# Reading the interface of a minibinder, edit by edit

How does a small helical protein fit a surface where oily side chains lie among acids, histidines and exposed loop backbone? That is the problem posed by this site on a Halobacteria protein annotated as a TAT (twin-arginine translocation) pathway signal sequence. All structures and binding effects here are computed, not measured.

Target sequence: MSPQTRRSVLRSLGAAGAVVGVTGNAIAGGRGAADHHKKLAAVRRATRKYQDVAKAEADGYVTDGHCVAHPQGKGAMGVHYVNFLDANGNPTHLDNSLDPMNPEVLVYEPNNGNMNLVAVEWISTEPFTMFGHESHEGPGPWYSLHAWLWKANPNGTFANFNPNVDCSNGE

Starting binder, 73 residues: MIRIAQEILLALWMYATFGIPFDEEKVNKLIDQYPSEETRKQLKKKVKEFLKVAFKDKEKFVEVLKQIVELQK

In silico complex, binder last:
Amino acid sequence: MSPQTRRSVLRSLGAAGAVVGVTGNAIAGGRGAADHHKKLAAVRRATRKYQDVAKAEADGYVTDGHCVAHPQGKGAMGVHYVNFLDANGNPTHLDNSLDPMNPEVLVYEPNNGNMNLVAVEWISTEPFTMFGHESHEGPGPWYSLHAWLWKANPNGTFANFNPNVDCSNGE
Amino acid sequence: MIRIAQEILLALWMYATFGIPFDEEKVNKLIDQYPSEETRKQLKKKVKEFLKVAFKDKEKFVEVLKQIVELQK
Repeated sequence: MSPQTRRSVLRSLGAAGAVVGVTGNAIAGGRGAADHHKKLAAVRRATRKYQDVAKAEADGYVTDGHCVAHPQGKGAMGVHYVNFLDANGNPTHLDNSLDPMNPEVLVYEPNNGNMNLVAVEWISTEPFTMFGHESHEGPGPWYSLHAWLWKANPNGTFANFNPNVDCSNGE
Repeated sequence: MIRIAQEILLALWMYATFGIPFDEEKVNKLIDQYPSEETRKQLKKKVKEFLKVAFKDKEKFVEVLKQIVELQK
């Protein structure tokens, strides 16, 4: 169980029926929230091609096929396809050069031999803020942020684990 | 070359990030594809160093990982 509750932004994105003002919250960040949704929509459009996992592979994303499940059986992250080096062989993670439109990680849910894109992810060695959301500390020694643009996450758009993702489907 | 480098980095990343057991035999076979004997020796040494520090010292871990990237160039 992630201690994400220490970051209050995710609390407002709780269970079904508790989407209270994802769109209509009149709290002072209204214009900022609209800008973040626009940026997220742009990221979703830019990553649509990766619904075909072969295109992720062609662009240099690699995986070992491990599907990362929640240790308490409360969903999963999924299968991580990671691109560590740009086309020139220069590192993307270690210089902390984050580009929201070019996520370092694409996350898939396995499904009977297929890979369904569920999220995108950014990783850094330093804390960062993206879309108005502070990065999570971890997993591991990293700071990271998931965006569940391709499968809704009842724990919130930026949570680490999605209870609706099931690693057992691709075994 | 870039693909081999990415696969070595992936194994290190999965281990450090999620604790996925590190497959040293697979990684050594990937390292063995580098043409320089000196590069192969240094990479194997640095991978072992990475494994020792991955969960103990974040600053040392990042430095060793950077050294591995440099050796793969």

Each variant is compared with the parent sequence, the best design up to that point. Edited positions belong to the binder, and the residues they touch belong to the target.

## Along the first helix

Binder Ile2 rests on target Ala87 and Gly89, while Ala16 grazes Gly140 and Pro141. Does changing isoleucine 2 to leucine and alanine 16 to glycine weaken the interaction?

Prediction: No, it is essentially unaffected. Leu2 touches Leu85 and Ala87, probably trading one small contact for another.

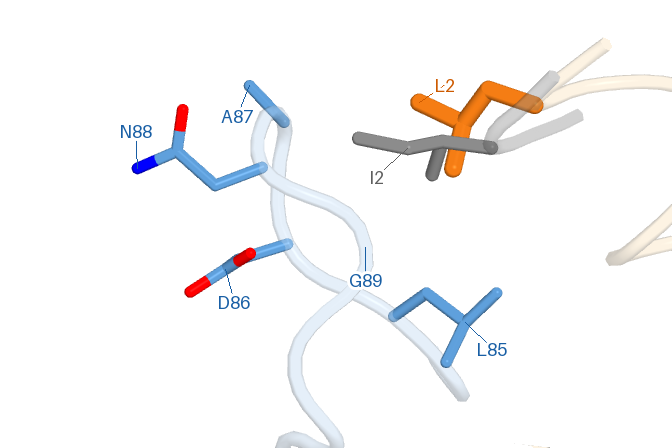
Isoleucine 2 to leucine, with the old side chain gray, the new one orange and target Leu85 through Gly89 blue. Only one of the repeated predictions is pictured each time, with dashes for its possible hydrogen bonds; some don't hold up in repeat predictions, and the text doesn't count them.

Binder Trp13 lies against His80, Val82, Phe84, Ile123 and Trp142. Should tryptophan 13 to valine, with alanine 16 to tyrosine, leave binding intact or change it?

Prediction: Change it, much for the worse. Val13 keeps only Phe84 and Trp142, and Tyr16 meets Pro141. Valine is probably too small to replace the broad indole ring, though tyrosine may share the blame.

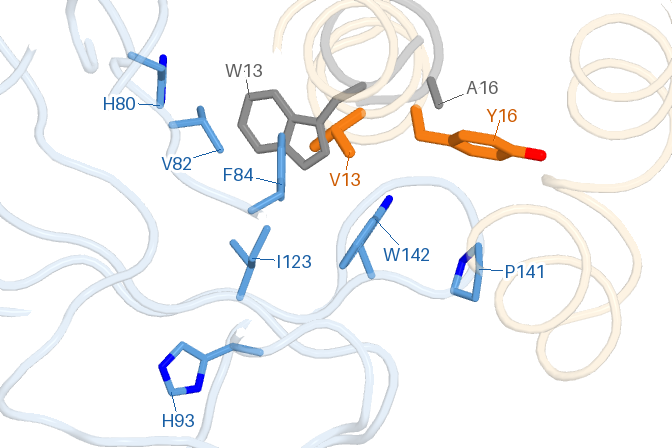
Tryptophan 13 to valine and alanine 16 to tyrosine, near target Phe84, Pro141 and Trp142.

Binder Met14 touches Asp64 and His66, and Ile20 also touches His66. Should you worry about methionine 14 to glutamate with isoleucine 20 to glutamine?

Prediction: No, they seem to leave binding alone. Both new residues hydrogen-bond to His66, perhaps offsetting repulsion between Glu14 and target Asp64.

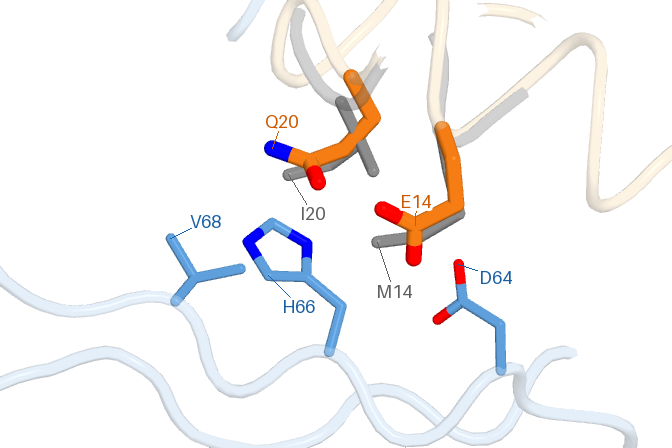
Methionine 14 to glutamate and isoleucine 20 to glutamine, beside target Asp64 and His66.

Binder Leu10 spans Val62, Thr63, Asp64, Val82 and Phe84. Does leucine 10 to threonine, with alanine 16 to phenylalanine, help or harm binding?

Prediction: It harms. Thr10 retains only Val62 and Thr63, while Phe16 reaches Pro141 and Trp142. The smaller, polar threonine may leave this patch poorly covered.

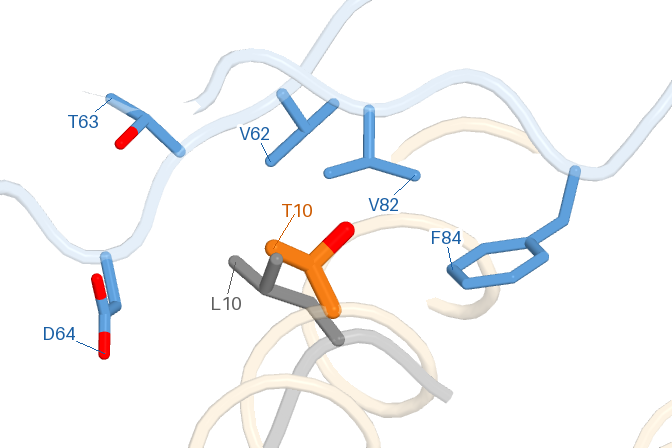
Leucine 10 to threonine, near target Val62, Val82 and Phe84.

## Around target Pro141 and Trp142

In the binder's fourth helix, Phe61 contacts Pro141 and Trp142, and Leu65 contacts Leu94 and Trp142. Would phenylalanine 61 to alanine with leucine 65 to arginine be an upgrade?

Prediction: Yes, an upgrade, and this becomes the parent sequence. Ala61 keeps Pro141, and Arg65 keeps both of leucine's partners. Binder Ala16 now touches Trp142 and takes over Thr17's backbone hydrogen bond to Gly140. Removing the ring may let this target loop settle differently.

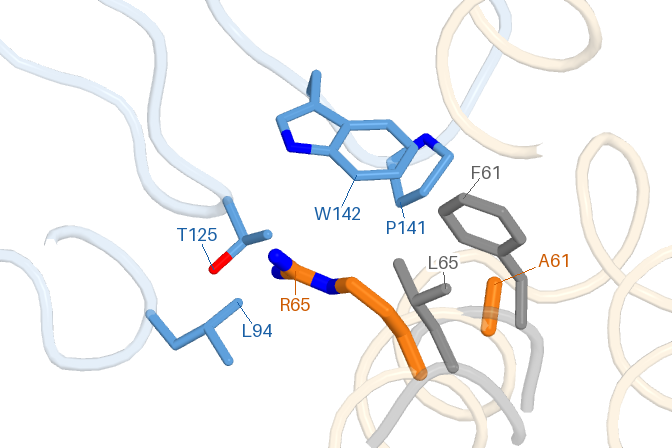
Phenylalanine 61 to alanine and leucine 65 to arginine, near target Leu94, Pro141 and Trp142.

Binder Arg3 now touches Val62, while Ala54, in the third helix, skims Pro139 through Pro141. Does arginine 3 to isoleucine with alanine 54 to threonine improve binding, or is it a liability?

Prediction: Neither; it is neutral. Ile3 makes no lasting contact and Thr54 still only skims the loop, suggesting that both positions are peripheral.

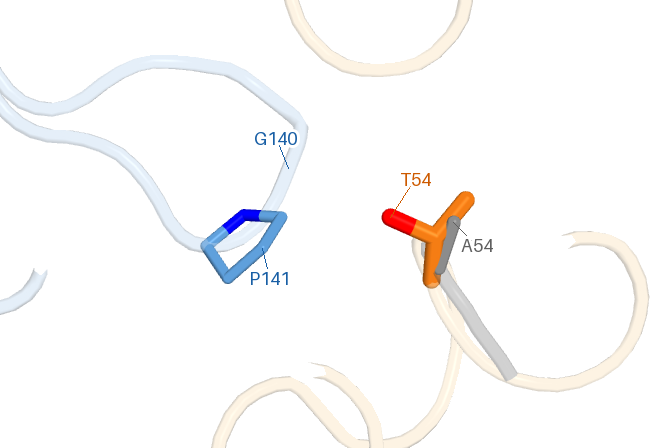
Alanine 54 to threonine, beside target Gly140 and Pro141.

## The target's flanking loops

Binder Gln6 hydrogen-bonds to Asn83 and the backbones of Gly60, Phe84 and Leu85; Thr17 now only brushes Pro139 and Trp142. Does glutamine 6 to leucine with threonine 17 to phenylalanine weaken the interaction?

Prediction: Yes, greatly. Leu6 touches Val62, Leu85 and Pro91, and Phe17 reaches Ile123, Trp142 and Ser144. Leucine's side chain cannot hydrogen-bond, a likely cost, although the added ring may also interfere.

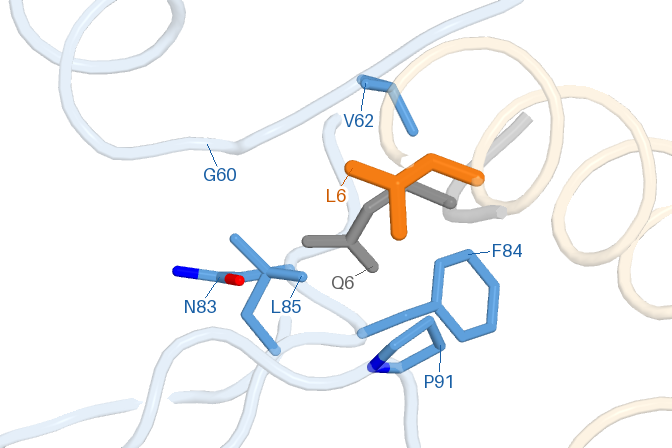
Glutamine 6 to leucine, among target Gly60, Asn83, Phe84 and Leu85.

Near that network, binder Ile2 sits loosely beside Asp86 through Gly89. Should isoleucine 2 to leucine with glutamine 6 to asparagine leave binding intact or change it?

Prediction: Leave it intact. Leu2 meets Ala87, and Asn6 bonds to Asn83 and the backbones of Gly60, Val82 and Phe84. A shorter amide apparently does much the same job.

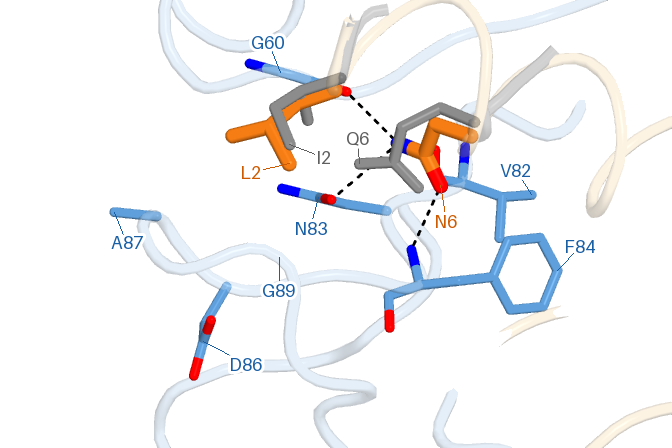
Glutamine 6 to asparagine and isoleucine 2 to leucine, near target Gly60, Asn83 and Ala87.

Binder Lys58 forms a salt bridge with Glu137 and bonds to the Gly138 and Gly140 backbones; Met14 lies on Asp64 and His66. Is methionine 14 to histidine with lysine 58 to tyrosine cause for worry?

Prediction: Yes, binding is expected to worsen sharply. His14 bonds to His80, Tyr58 bonds to the Pro139 backbone, and binder Gln6 loses its bond to Asn83. The new rings may shift the first helix, but their effects cannot be separated.

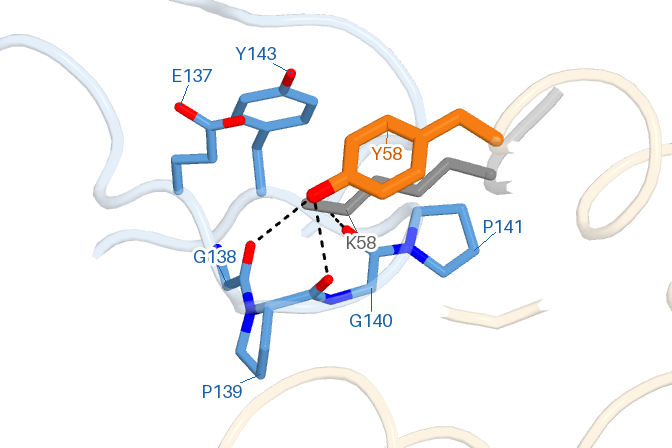
Lysine 58 to tyrosine, beside target Glu137 through Pro141.

Binder Arg65 leans on Leu94 and Trp142, while Ile2 makes only glancing contact. Would isoleucine 2 to leucine with arginine 65 to leucine be an upgrade?

Prediction: Yes, and both edits enter the parent sequence. Leu2 contacts Leu85 and Ala87, and the restored Leu65 keeps arginine's partners. An uncharged side chain plausibly suits those hydrophobic neighbours better, though neither edit is tested alone.

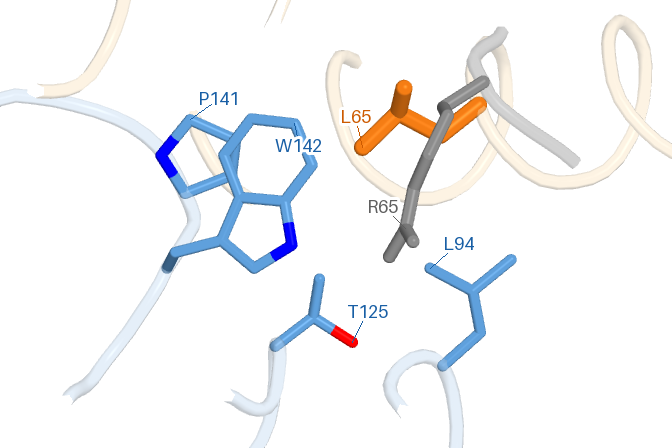
Arginine 65 to leucine, near target Leu94 and Trp142.

## The patch around target Asp64

Binder Leu2 touches Leu85 and Ala87, and Leu10 still covers the patch including Val62, Val82 and Phe84. Does leucine 2 to lysine with leucine 10 to phenylalanine improve binding, or is it a liability?

Prediction: Neither; it is neutral. Lys2 keeps Leu85, and Phe10 keeps every partner except Phe84. Another large hydrophobic residue seems acceptable at position 10.

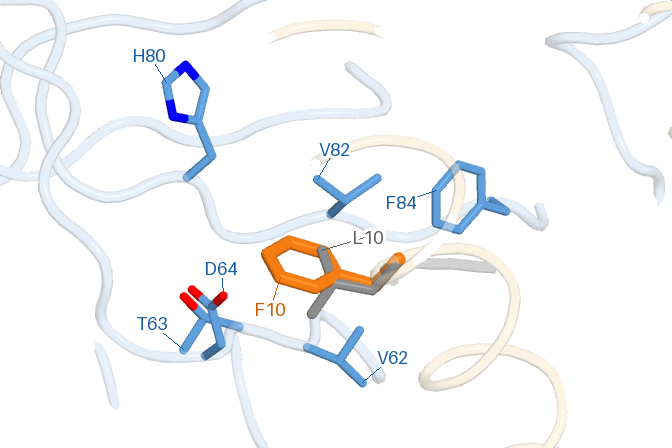
Leucine 10 to phenylalanine, near target Val62, Asp64 and Val82.

Binder Ile20, in a loop, touches His66, whereas Lys26, in the second helix, has no stable partner. Does isoleucine 20 to arginine with lysine 26 to glutamate weaken the interaction?

Prediction: No, it is essentially unchanged. Arg20 still lies against His66, and the charge reversal probably matters little because Glu26 also stays off the target.

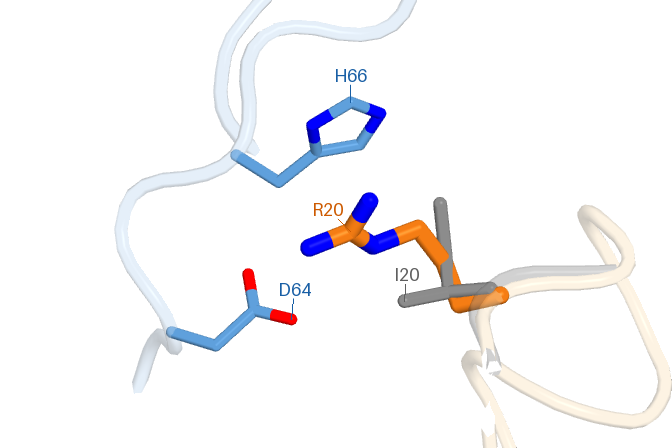
Isoleucine 20 to arginine, beside target Asp64 and His66.

Binder Leu10 covers its patch from mid-helix, and Phe55, in a loop, rests on Pro139 and Gly140. Should leucine 10 to proline with phenylalanine 55 to valine leave binding intact or change it?

Prediction: Change it, for the worse. Pro10 loses Thr63 and Asp64, and Val55 loses Gly140. Proline lacks a backbone amide hydrogen and may distort the helix, compounding the reduced coverage.

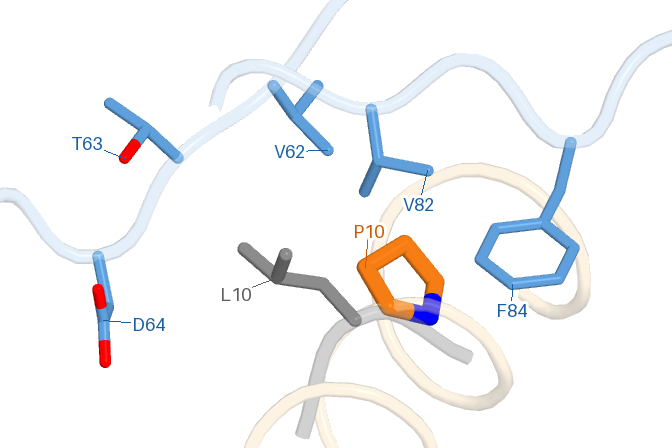
Leucine 10 to proline, near target Val62, Thr63 and Asp64.

## The Glu137 loop and the Met77 patch

Binder Lys58 holds its salt bridge and backbone bonds at this loop, which Ala54 hardly reaches. Is alanine 54 to leucine with lysine 58 to alanine cause for concern?

Prediction: No, binding appears undisturbed. Both new residues only graze the loop. Lysine's polar contacts may bring little net benefit because water competes for them.

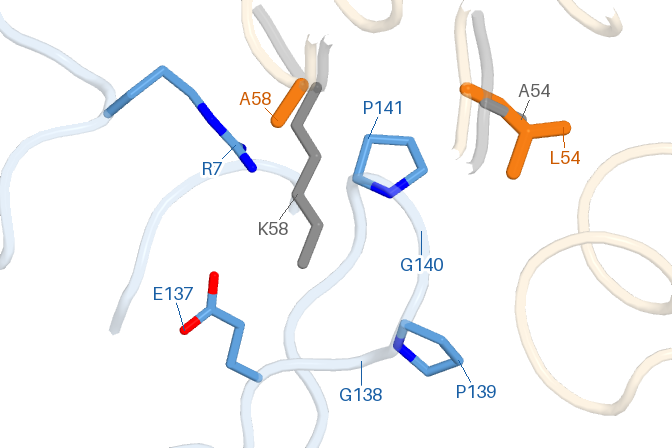
Alanine 54 to leucine and lysine 58 to alanine, near target Glu137 through Pro141.

Binder Phe18 sits against Val68, Met77 and His80, and Ala61 against Pro141. Does phenylalanine 18 to valine with alanine 61 to methionine help or harm?

Prediction: It harms. Val18 reaches only Val68. Met61 touches Gly140 and Pro141, while binder Ala16 and Phe50 lose Trp142. Lost aromatic contact, crowding at position 61, or both could be responsible.

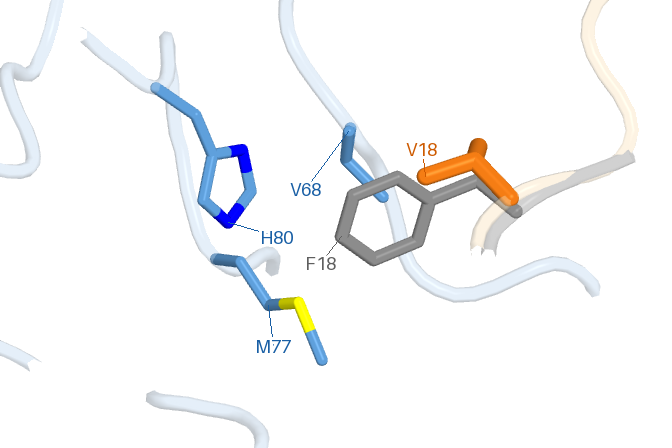
Phenylalanine 18 to valine, near target Val68, Met77 and His80.

Binder Leu2 still touches Leu85 and Ala87, and Lys58 pairs with Glu137. Would leucine 2 to glutamate with lysine 58 to leucine be an upgrade?

Prediction: No, more of a wash. Glu2 keeps Leu85, and Leu58 rests on Gly140 and Pro141. Again the salt bridge looks dispensable.

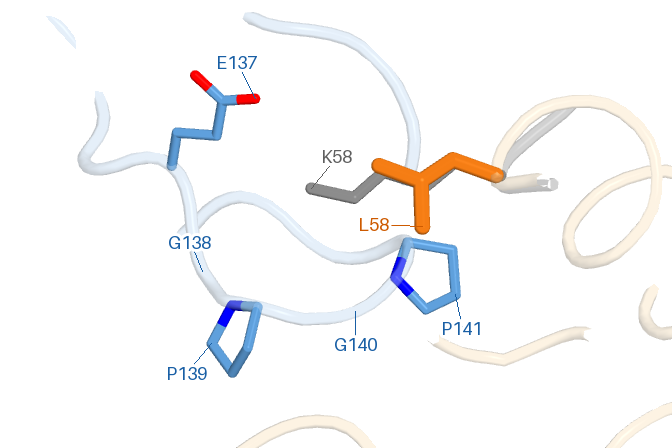
Lysine 58 to leucine, beside target Glu137 through Pro141.

## The whole interface

The best design carries isoleucine 2 to leucine and phenylalanine 61 to alanine, and is predicted to bind far better than the start.

Final sequence: MLRIAQEILLALWMYATFGIPFDEEKVNKLIDQYPSEETRKQLKKKVKEFLKVAFKDKEKAVEVLKQIVELQK

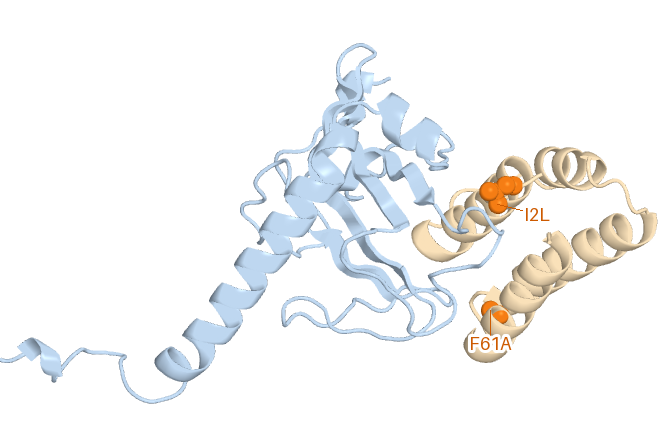
The final complex, with the target pale blue, the binder pale orange and binder Leu2 and Ala61 as orange spheres.

The predictions favor a first helix with large hydrophobic side chains: leucine or phenylalanine at 10 over target Val62 and Val82, tryptophan at 13 against Phe84 and Trp142, and phenylalanine at 18 beside Met77. They also favor an amide at 6 for bonding to the target's backbone, a small residue at 61 and leucine at 65. Binder positions 2 and 20 accept varied chemistry, and 58 needs no charge.

Because the edits come in pairs, individual preferences remain inferences. With that caution, the predictions argue against shrinking 13 or 18, placing threonine or proline at 10, removing the amide at 6, or combining histidine at 14 with tyrosine at 58.